Nanobody substitutions against a Photobacterium DUF2750 protein

The target is a DUF2750 domain-containing protein from Photobacterium, possibly a single domain of it.

Target sequence: MTKLTADIQANKALFVTETQATNVVWSLRNEEGDWLSVASSEFEDSEVMPFWSNEADAKVQCADEWSEFQPSELPLDIFLEDWMITLVEDGVLVGLNWNESLEGAELEPSDVAKLYL

The binder is a 124-residue nanobody (VHH) with the starting sequence: EVQLLESGGGLVQPGGSLRLSCAASGFISSAYRLSWVRQAPGKGPEWVSGIDLFDGGTYYARSVEGRFTISRDNSKNTLYLQMNSLRAEDTAVYYCAKSLPSASKARPRRFDHRGQGTLVTVSS

This is the structural model for those sequences.
């Protein structure tokens, strides 16, 4: 069961609310230690790394072609400080709380930290 | 800007051992995998081993598993490769490198930054 809906802006706002409460962020990682990334739906030739604000919403995605992945958590401060800088350098966008239909916000990593100001 | 500096290469007989070091200057994000990559003369680069800074997980190419061991020291700025039971086919220039470990079909596994390398020669 997922809390995420077709309201993309609400899902993005939920990401901030839940992560501020728990101080953790979730993404998908396989047994080889690789994190999931996918082609951007908004920007040609860009990759997006999706993140979720709770484990259950990330776990929903671990099916079919993504069945090799499992939810993996990382601390919010590491996400905002270390990982956002890394994703800027590598030219990777950030997906926040994509719903079961894989619809959701795609942000520049530099804009993600601004959501917490 | 991270600079990577490899050392510890040399000439060794088959069955011998060597320990390679990679000194990193500067901050390396926990999102990265630090790896050893080797390139034999006339061949393309071959990934050898990696360690994820996220959780310390270690990985090995099948060709070296059981013979090579990757590790970091407590400072987390130095990467090591202990090479045992060396064979002639291990002869190569060895580089340390960093990469974002991601599973994407649109992007082949690549190594974004590496040093100048250290030569390992295994010869009778």
């Amino acid at each position: 069961m997922t809390k995420l809906t077709a309201d993309i802006q609400a899902n993005k706002a939920l990401f901030v609310t839940e992560t501020q409460a728990t101080n953790v962020v979730w993404s998908l990682r396989n047994e080889e230690g690789d994190w999931l990334s996918v082609a951007s739906s908004e920007f040609e030739d860009s990759e997006v790394m999706p993140f979720w604000s709770n484990e259950a919403d990330a776990k929903v995605q671990c099916a079919d072609e993504w069945s090799e992945f499992q939810p993996s958590e990382l601390p919010l401060d590491i996400f905002l400080e270390d990982w956002m800088i890394t994703l800027v350098e590598d030219g990777v966008l950030v997906g926040l709380n994509w719903n079961e239909s894989l619809e959701g916000a795609e942000l520049e990593p530099s804009d993600v930290a601004k959501l917490y100001l | 800007e991270v600079q990577l500096l490899e050392s510890g290469g040399g000439l060794v007989q088959p069955g011998g051992s060597l320990r390679l070091s990679c000194a990193a200057s500067g901050f390396i994000s926990s999102a990265y995998r630090l790896s050893w990559v080797r390139q034999a003369p006339g061949k393309g680069p071959e990934w050898v081993s990696g360690i994820d800074l996220f959780d310390g997980g270690t990985y090995y190419a099948r060709s070296v598993e059981g013979r090579f061991t990757i590790s970091r020291d407590n400072s987390k700025n130095t990467l090591y490769l202990q090479m045992n039971s060396l064979r002639a086919e291990d002869t190569a220039v060895y580089y340390c490198a960093k990469s974002l470990p991601s599973a994407s079909k649109a992007r082949p596994r690549r190594f974004d930054h590496r040093g100048q390398g250290t030569l390992v020669t295994v010869s009778s």

Numbering is sequential along each chain and follows no antibody scheme. The site on the target is largely acidic. It takes in the stretch from R29 to S37, a loop and strand around E47, and a helical surface from D82 to D90, with nonpolar side chains such as W35, M49, F69, W83, L87 and V92 among the charges. All three binder loops, CDR1, CDR2 and CDR3, reach it.

All structures and binding effects here are computed, and none is measured. Each candidate is built from and compared with the template, meaning the best design so far.

1. R33→H, in CDR1, is expected to reduce affinity. The arginine forms a salt bridge with target D34 and a hydrogen bond to the backbone of E32. Histidine, shorter and mostly neutral, probably cannot replace these, although this candidate yields no reliable complex to inspect.

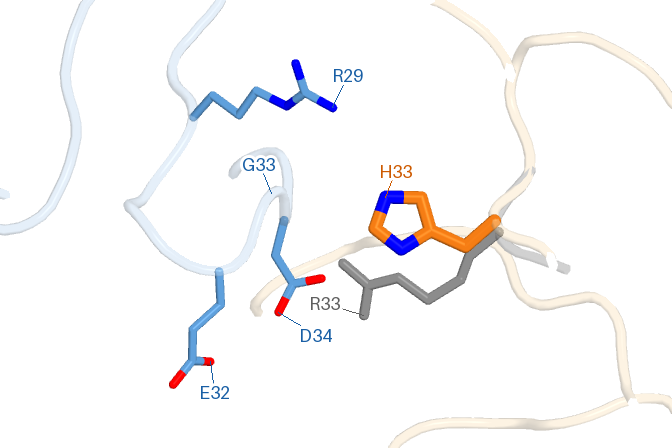
R33→H beside target R29, E32 and D34, with the old side chain gray, the new one orange and target residues blue. Throughout, dashed lines are the polar contacts of just the one model drawn; only those that persist from model to model count as bonds in the text.

2. A106→S, in CDR3, is expected to enhance affinity. Alanine only grazes target E47, whereas serine hydrogen-bonds to it. The likely benefit is a donor for the carboxylate with almost no added bulk. This candidate becomes the template.

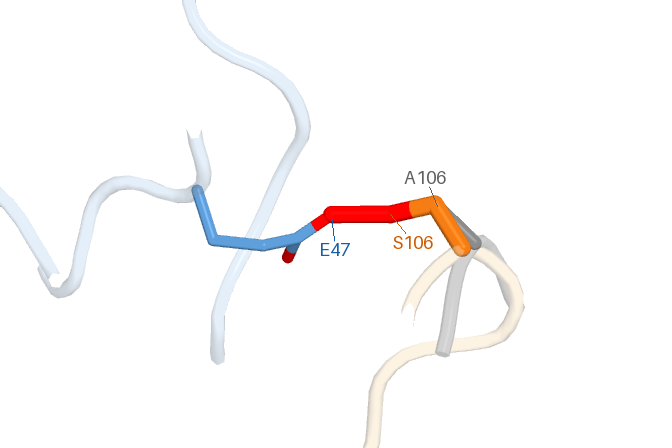
A106→S beside target E47.

3. With Y32→H + A103→F, the prediction is enhanced affinity. In CDR1, H32 stays against target T86 but gives up tyrosine's hydrogen bond to E89. In CDR3, F103 keeps alanine's backbone pairing with target W35 and its contact with F69, and adds backbone bonding to S37. Binder F27 and S29 also gain packing against the target helix. Longer backbone pairing may help, but neither substitution can be credited alone. Both are carried forward.

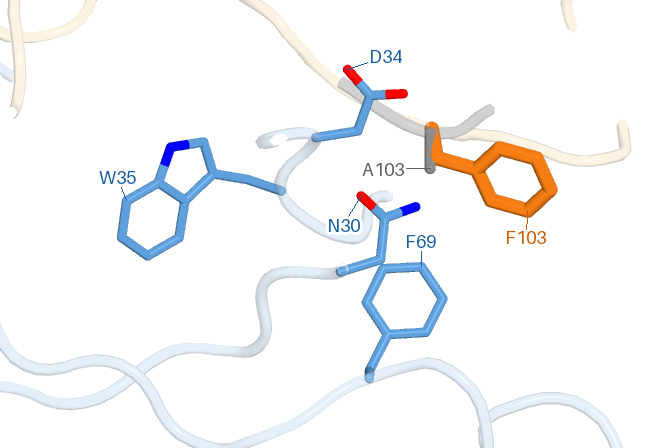
A103→F with target N30, D34, W35 and F69.

4. S30→M + S106→K is expected to reduce affinity sharply. In CDR1, position 30 trades its hydrogen bond to target W83 for contacts with D82. K106 loses serine's bond to target E47 and merely brushes E32 and D34, so a positive charge does not automatically find a partner on this acidic surface. Either lost bond could contribute.

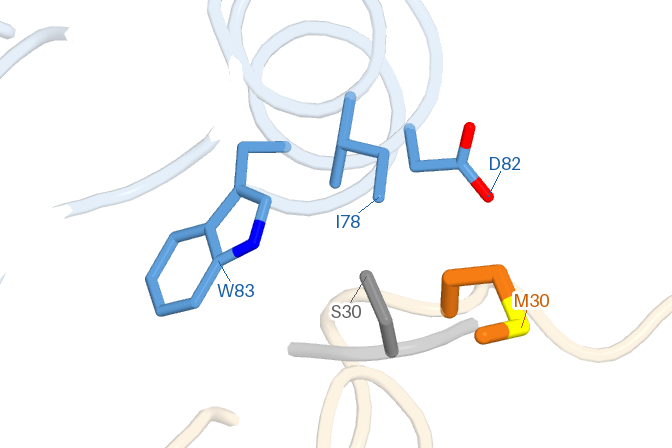
S30→M with target I78, D82 and W83.

5. For Y59→S + P101→R, a large reduction in affinity is expected. In the template, Y59 of CDR2 rests against target E32, and P101 of CDR3 pairs its backbone with target W35. The candidate cannot be placed reliably, leaving it unclear whether the missing ring, the long charged side chain or both are responsible.

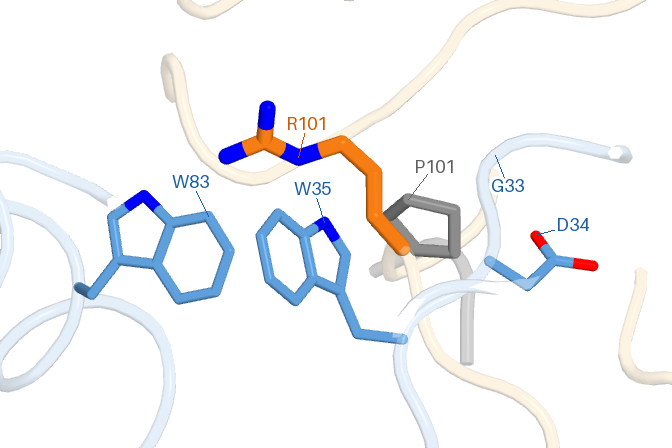
P101→R with target G33, D34, W35 and W83.

6. R107→S, in CDR3, is expected to reduce affinity greatly. Arginine lies against target E47 and hydrogen-bonds to the backbone of D45, while serine offers only a hydrogen bond to E47. That bond apparently cannot replace the surface contact of a larger side chain.

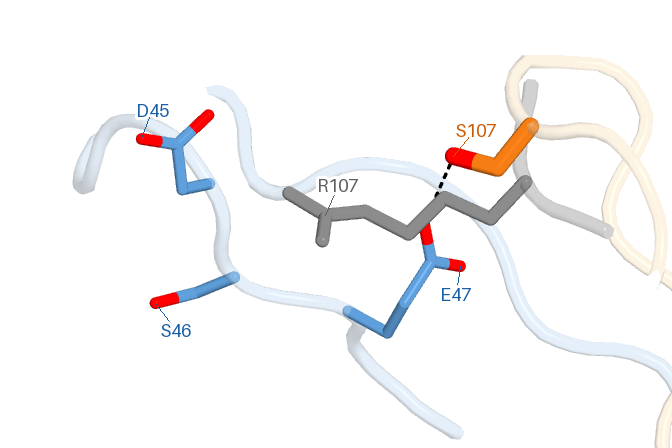
R107→S with target D45, S46 and E47.

7. A31→L, in CDR1, leaves predicted affinity about the same. Alanine contacts target W83 and T86, and leucine contacts W83 and L87. Binder S29 and S30 gain hydrogen bonds to target D82, while binder F27 leaves target I85 and binder K98 loses a salt bridge to target E89. Gains and losses seem to cancel, and the template keeps alanine.

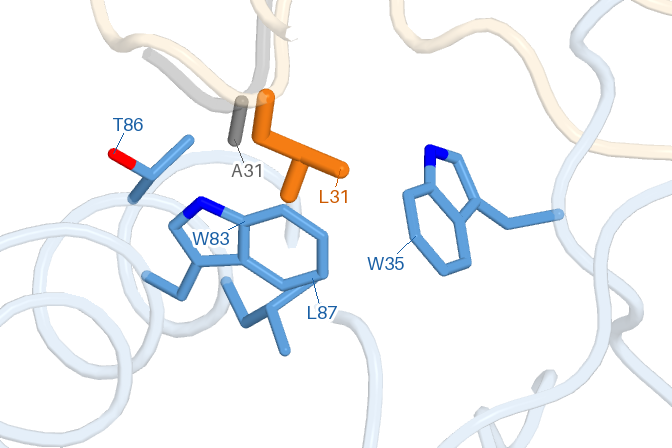
A31→L with target W35, W83, T86 and L87.

8. L100→K, in CDR3, brings a steep drop in expected affinity. Leucine sits against target M49 and D90. Lysine could in principle pair with the aspartate, but no dependable complex emerges. A plausible cost is burying a charge in a partly nonpolar spot.

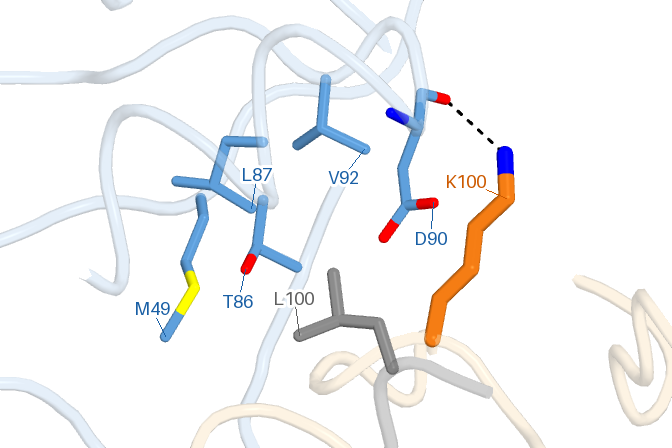
L100→K with target M49, T86, L87, D90 and V92.

9. S102→L, also in CDR3, is expected to enhance affinity. Serine makes only glancing contact with target D34, W35, S37 and M49, whereas leucine settles against W35, S37 and V92. Binder L100 shifts from target M49 to T86, and binder F54 loses contact with target L74. A medium-sized aliphatic side chain appears to fill an underused, mostly nonpolar patch. L102 joins the template.

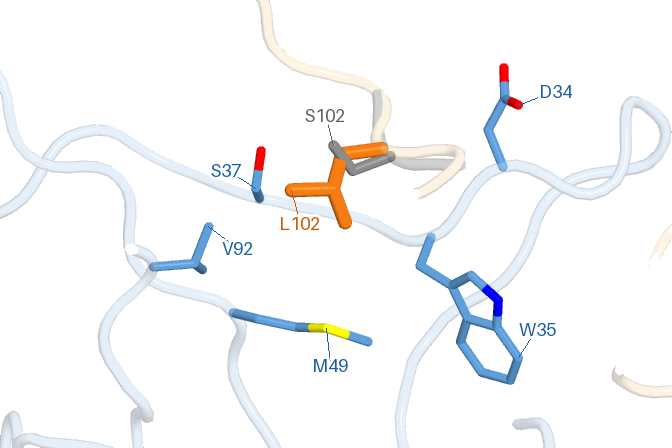
S102→L with target W35, S37, M49 and V92.

10. P101→S is predicted to reduce affinity. The backbone bond to target W35 survives, but binder F27, A31 and K98 lose their respective contacts with target I85, T86 and E89, despite added packing by binder F54 and L102. Proline's rigidity may hold CDR3 in a shape that suits the wider interface.

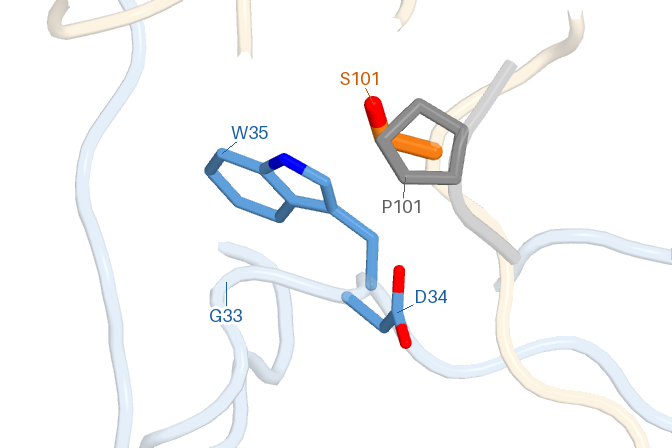
P101→S with target G33, D34 and W35.

11. Reduced affinity is the expectation for D52→Y + R109→H. Salt bridges disappear at both positions: D52 of CDR2 with target R29, and R109 of CDR3 with target D34. Tyrosine touches target G33 and hydrogen-bonds to D34 and the E32 backbone, but binder R33 loses its own bond to that backbone, and H109 finds no lasting partner. The new contacts seem a poor exchange for paired charges.

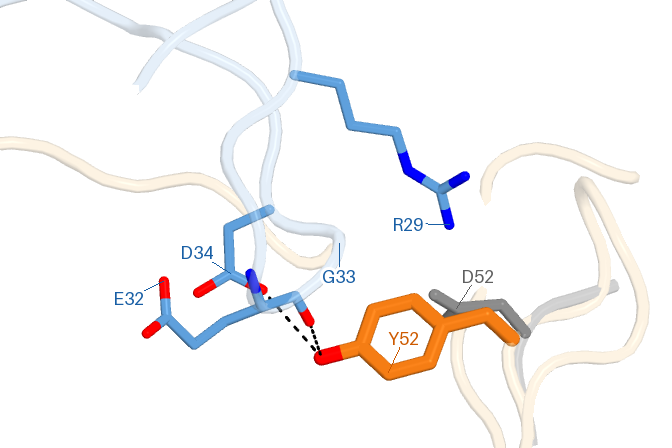
D52→Y with target R29, E32, G33 and D34.

12. Y59→F is expected to leave affinity essentially unchanged. Either ring rests against target E32, suggesting that the hydroxyl contributes little. The template retains tyrosine.

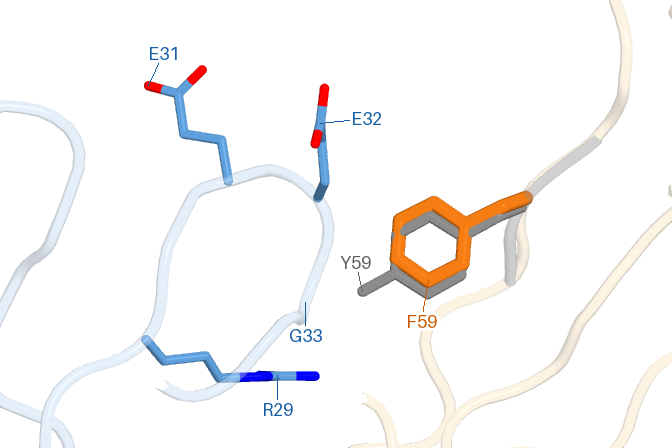
Y59→F with target R29, E31, E32 and G33.

13. F103→W + R107→S is expected to reduce affinity. The binder shifts on the target, and position 103 abandons target F69 and the backbone pairing with W35 and S37. Tryptophan keeps a bond to S37, lies among M49, W83, T86 and L87, and hydrogen-bonds to D90. S107 only skims target D34, losing arginine's contacts with D45 and E47, and binder F27 and H32 lose their packing on the helix. Since R107→S is unfavorable alone, the decline cannot be assigned to tryptophan.

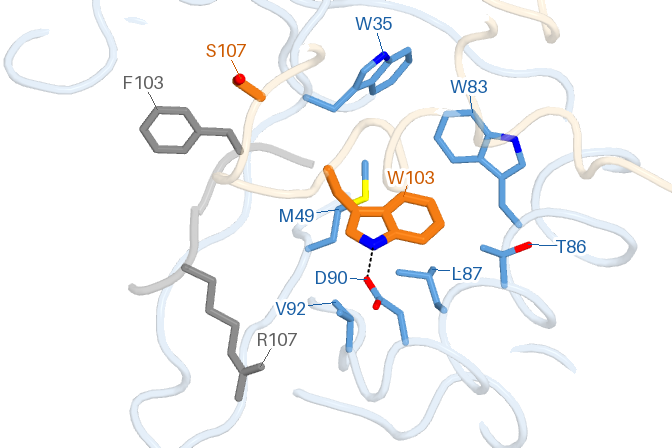
F103→W + R107→S, with the old binder laid onto the new pose, near target W35, M49, W83, T86, L87 and D90.

14. L102→F lowers the expected affinity. Phenylalanine keeps leucine's contacts with target W35, S37 and V92 and adds M49 and L87, but neighboring binder F103 loses a backbone hydrogen bond to target S37. The ring may crowd the loop, so that broader contact comes at the expense of fit.

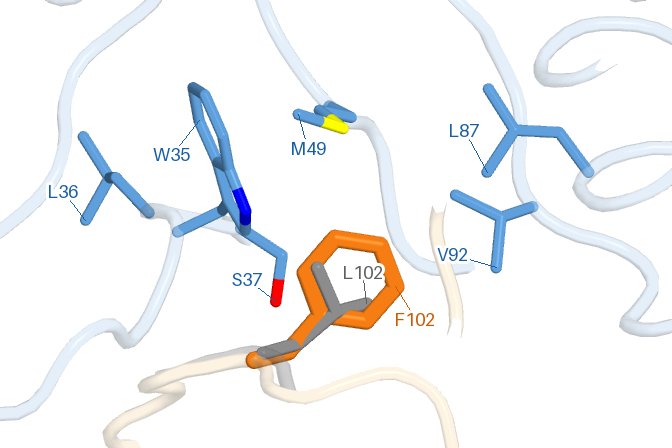
L102→F with target W35, S37, M49, L87 and V92.

15. With R107→H + R110→D, both in CDR3, predicted affinity holds roughly steady. Histidine stays against target E47 without arginine's bond to D45. Position 110, formerly just within reach of target D90, has no stable contact, and binder F27, A31 and K98 lose contacts with the helix. Read alongside candidate 6, this suggests that covering E47 matters more than bonding to D45, though the second substitution clouds the comparison. Neither is kept.

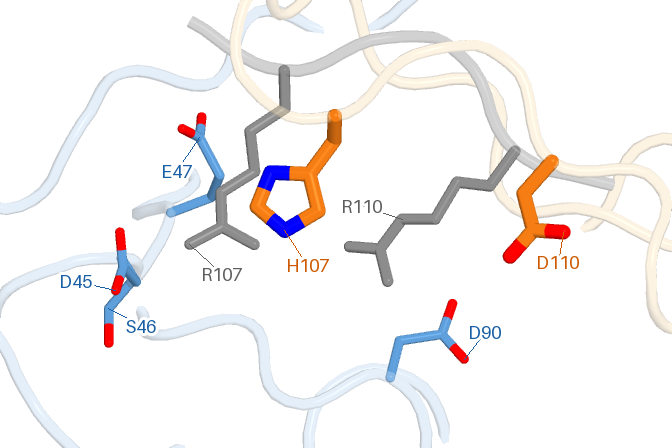
R107→H + R110→D with target D45, S46, E47 and D90.

16. D55→E + S106→W is expected to reduce affinity severely. In CDR2, E55 preserves the salt bridge with target R29. Tryptophan replaces serine's hydrogen bond to target E47 with packing across A39, D45, S46 and E47. Binder F27 meanwhile leaves the helix, and binder F54 trades target R29 for L74. Bulk at 106 may unsettle the interface, although the longer acid could also contribute.

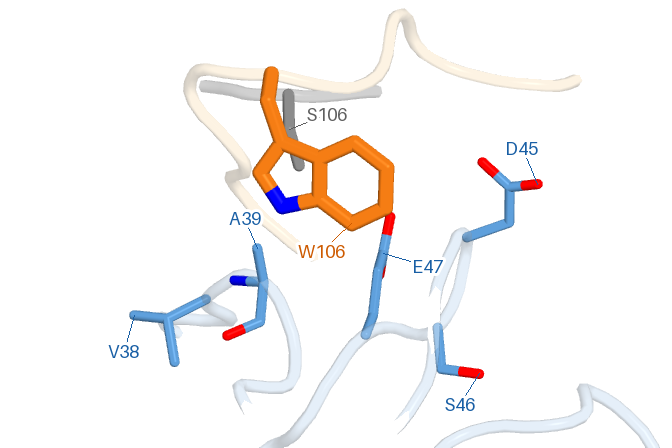
S106→W with target A39, D45, S46 and E47.

17. A31→L, now on the template containing L102, is expected to make little difference to affinity. Leucine keeps target W83 and exchanges T86 for W35 and L87, while binder F27, K98 and L100 lose helix contacts. Local gains again appear to be offset elsewhere, and alanine stays.

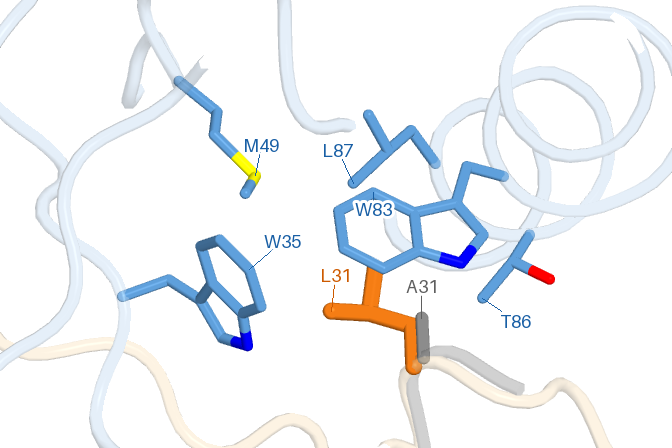
A31→L with target W35, M49, W83, T86 and L87.

18. For L102→Y, the expected reduction in affinity is large. Tyrosine retains contact with target S37 but loses W35 and V92, and binder F27 parts from target D82. As phenylalanine fares less badly, the hydroxyl probably adds a polarity mismatch to the cost of a bulky ring.

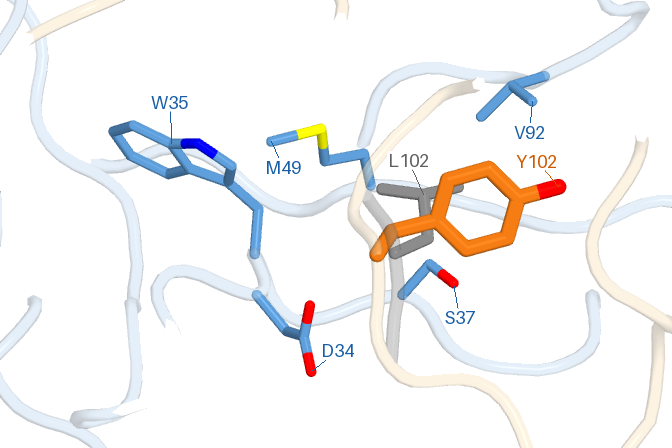
L102→Y with target W35, S37, M49 and V92.

The best design overall is candidate 9, which carries Y32→H + S102→L + A103→F + A106→S and is expected to have much higher affinity than the start. Its interface is predicted with confidence.

Final sequence: EVQLLESGGGLVQPGGSLRLSCAASGFISSAHRLSWVRQAPGKGPEWVSGIDLFDGGTYYARSVEGRFTISRDNSKNTLYLQMNSLRAEDTAVYYCAKSLPLFSKSRPRRFDHRGQGTLVTVSS

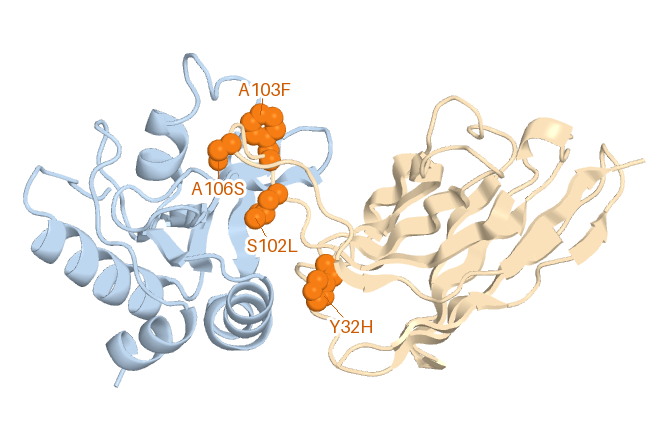
The whole final complex, with the target pale blue, the binder pale orange and side chains that differ from the start as orange spheres.

The predictions favor a CDR3 that pairs its backbone with target W35 and S37 and presents well-fitted nonpolar side chains: leucine at 100, proline at 101 and leucine at 102. Phenylalanine at 103 is favored in combination with histidine at 32. Near target E47, they favor a small hydrogen-bond donor at binder position 106 and a side chain at 107 large enough to lie against the glutamate.

They also favor keeping matched charges, with binder R33 and R109 facing target D34, and binder D52 and D55 facing target R29, although only R33 is tested alone. Binder residues F27 and S29 to H32 cover the target helix. Position 31 tolerates alanine or leucine, and position 59 tyrosine or phenylalanine.

The substitutions to avoid are histidine at 33, lysine at 100, serine at 101 or 107, and aromatic rings at 102. Paired substitutions also cast doubt on long or bulky side chains at 30 and 106.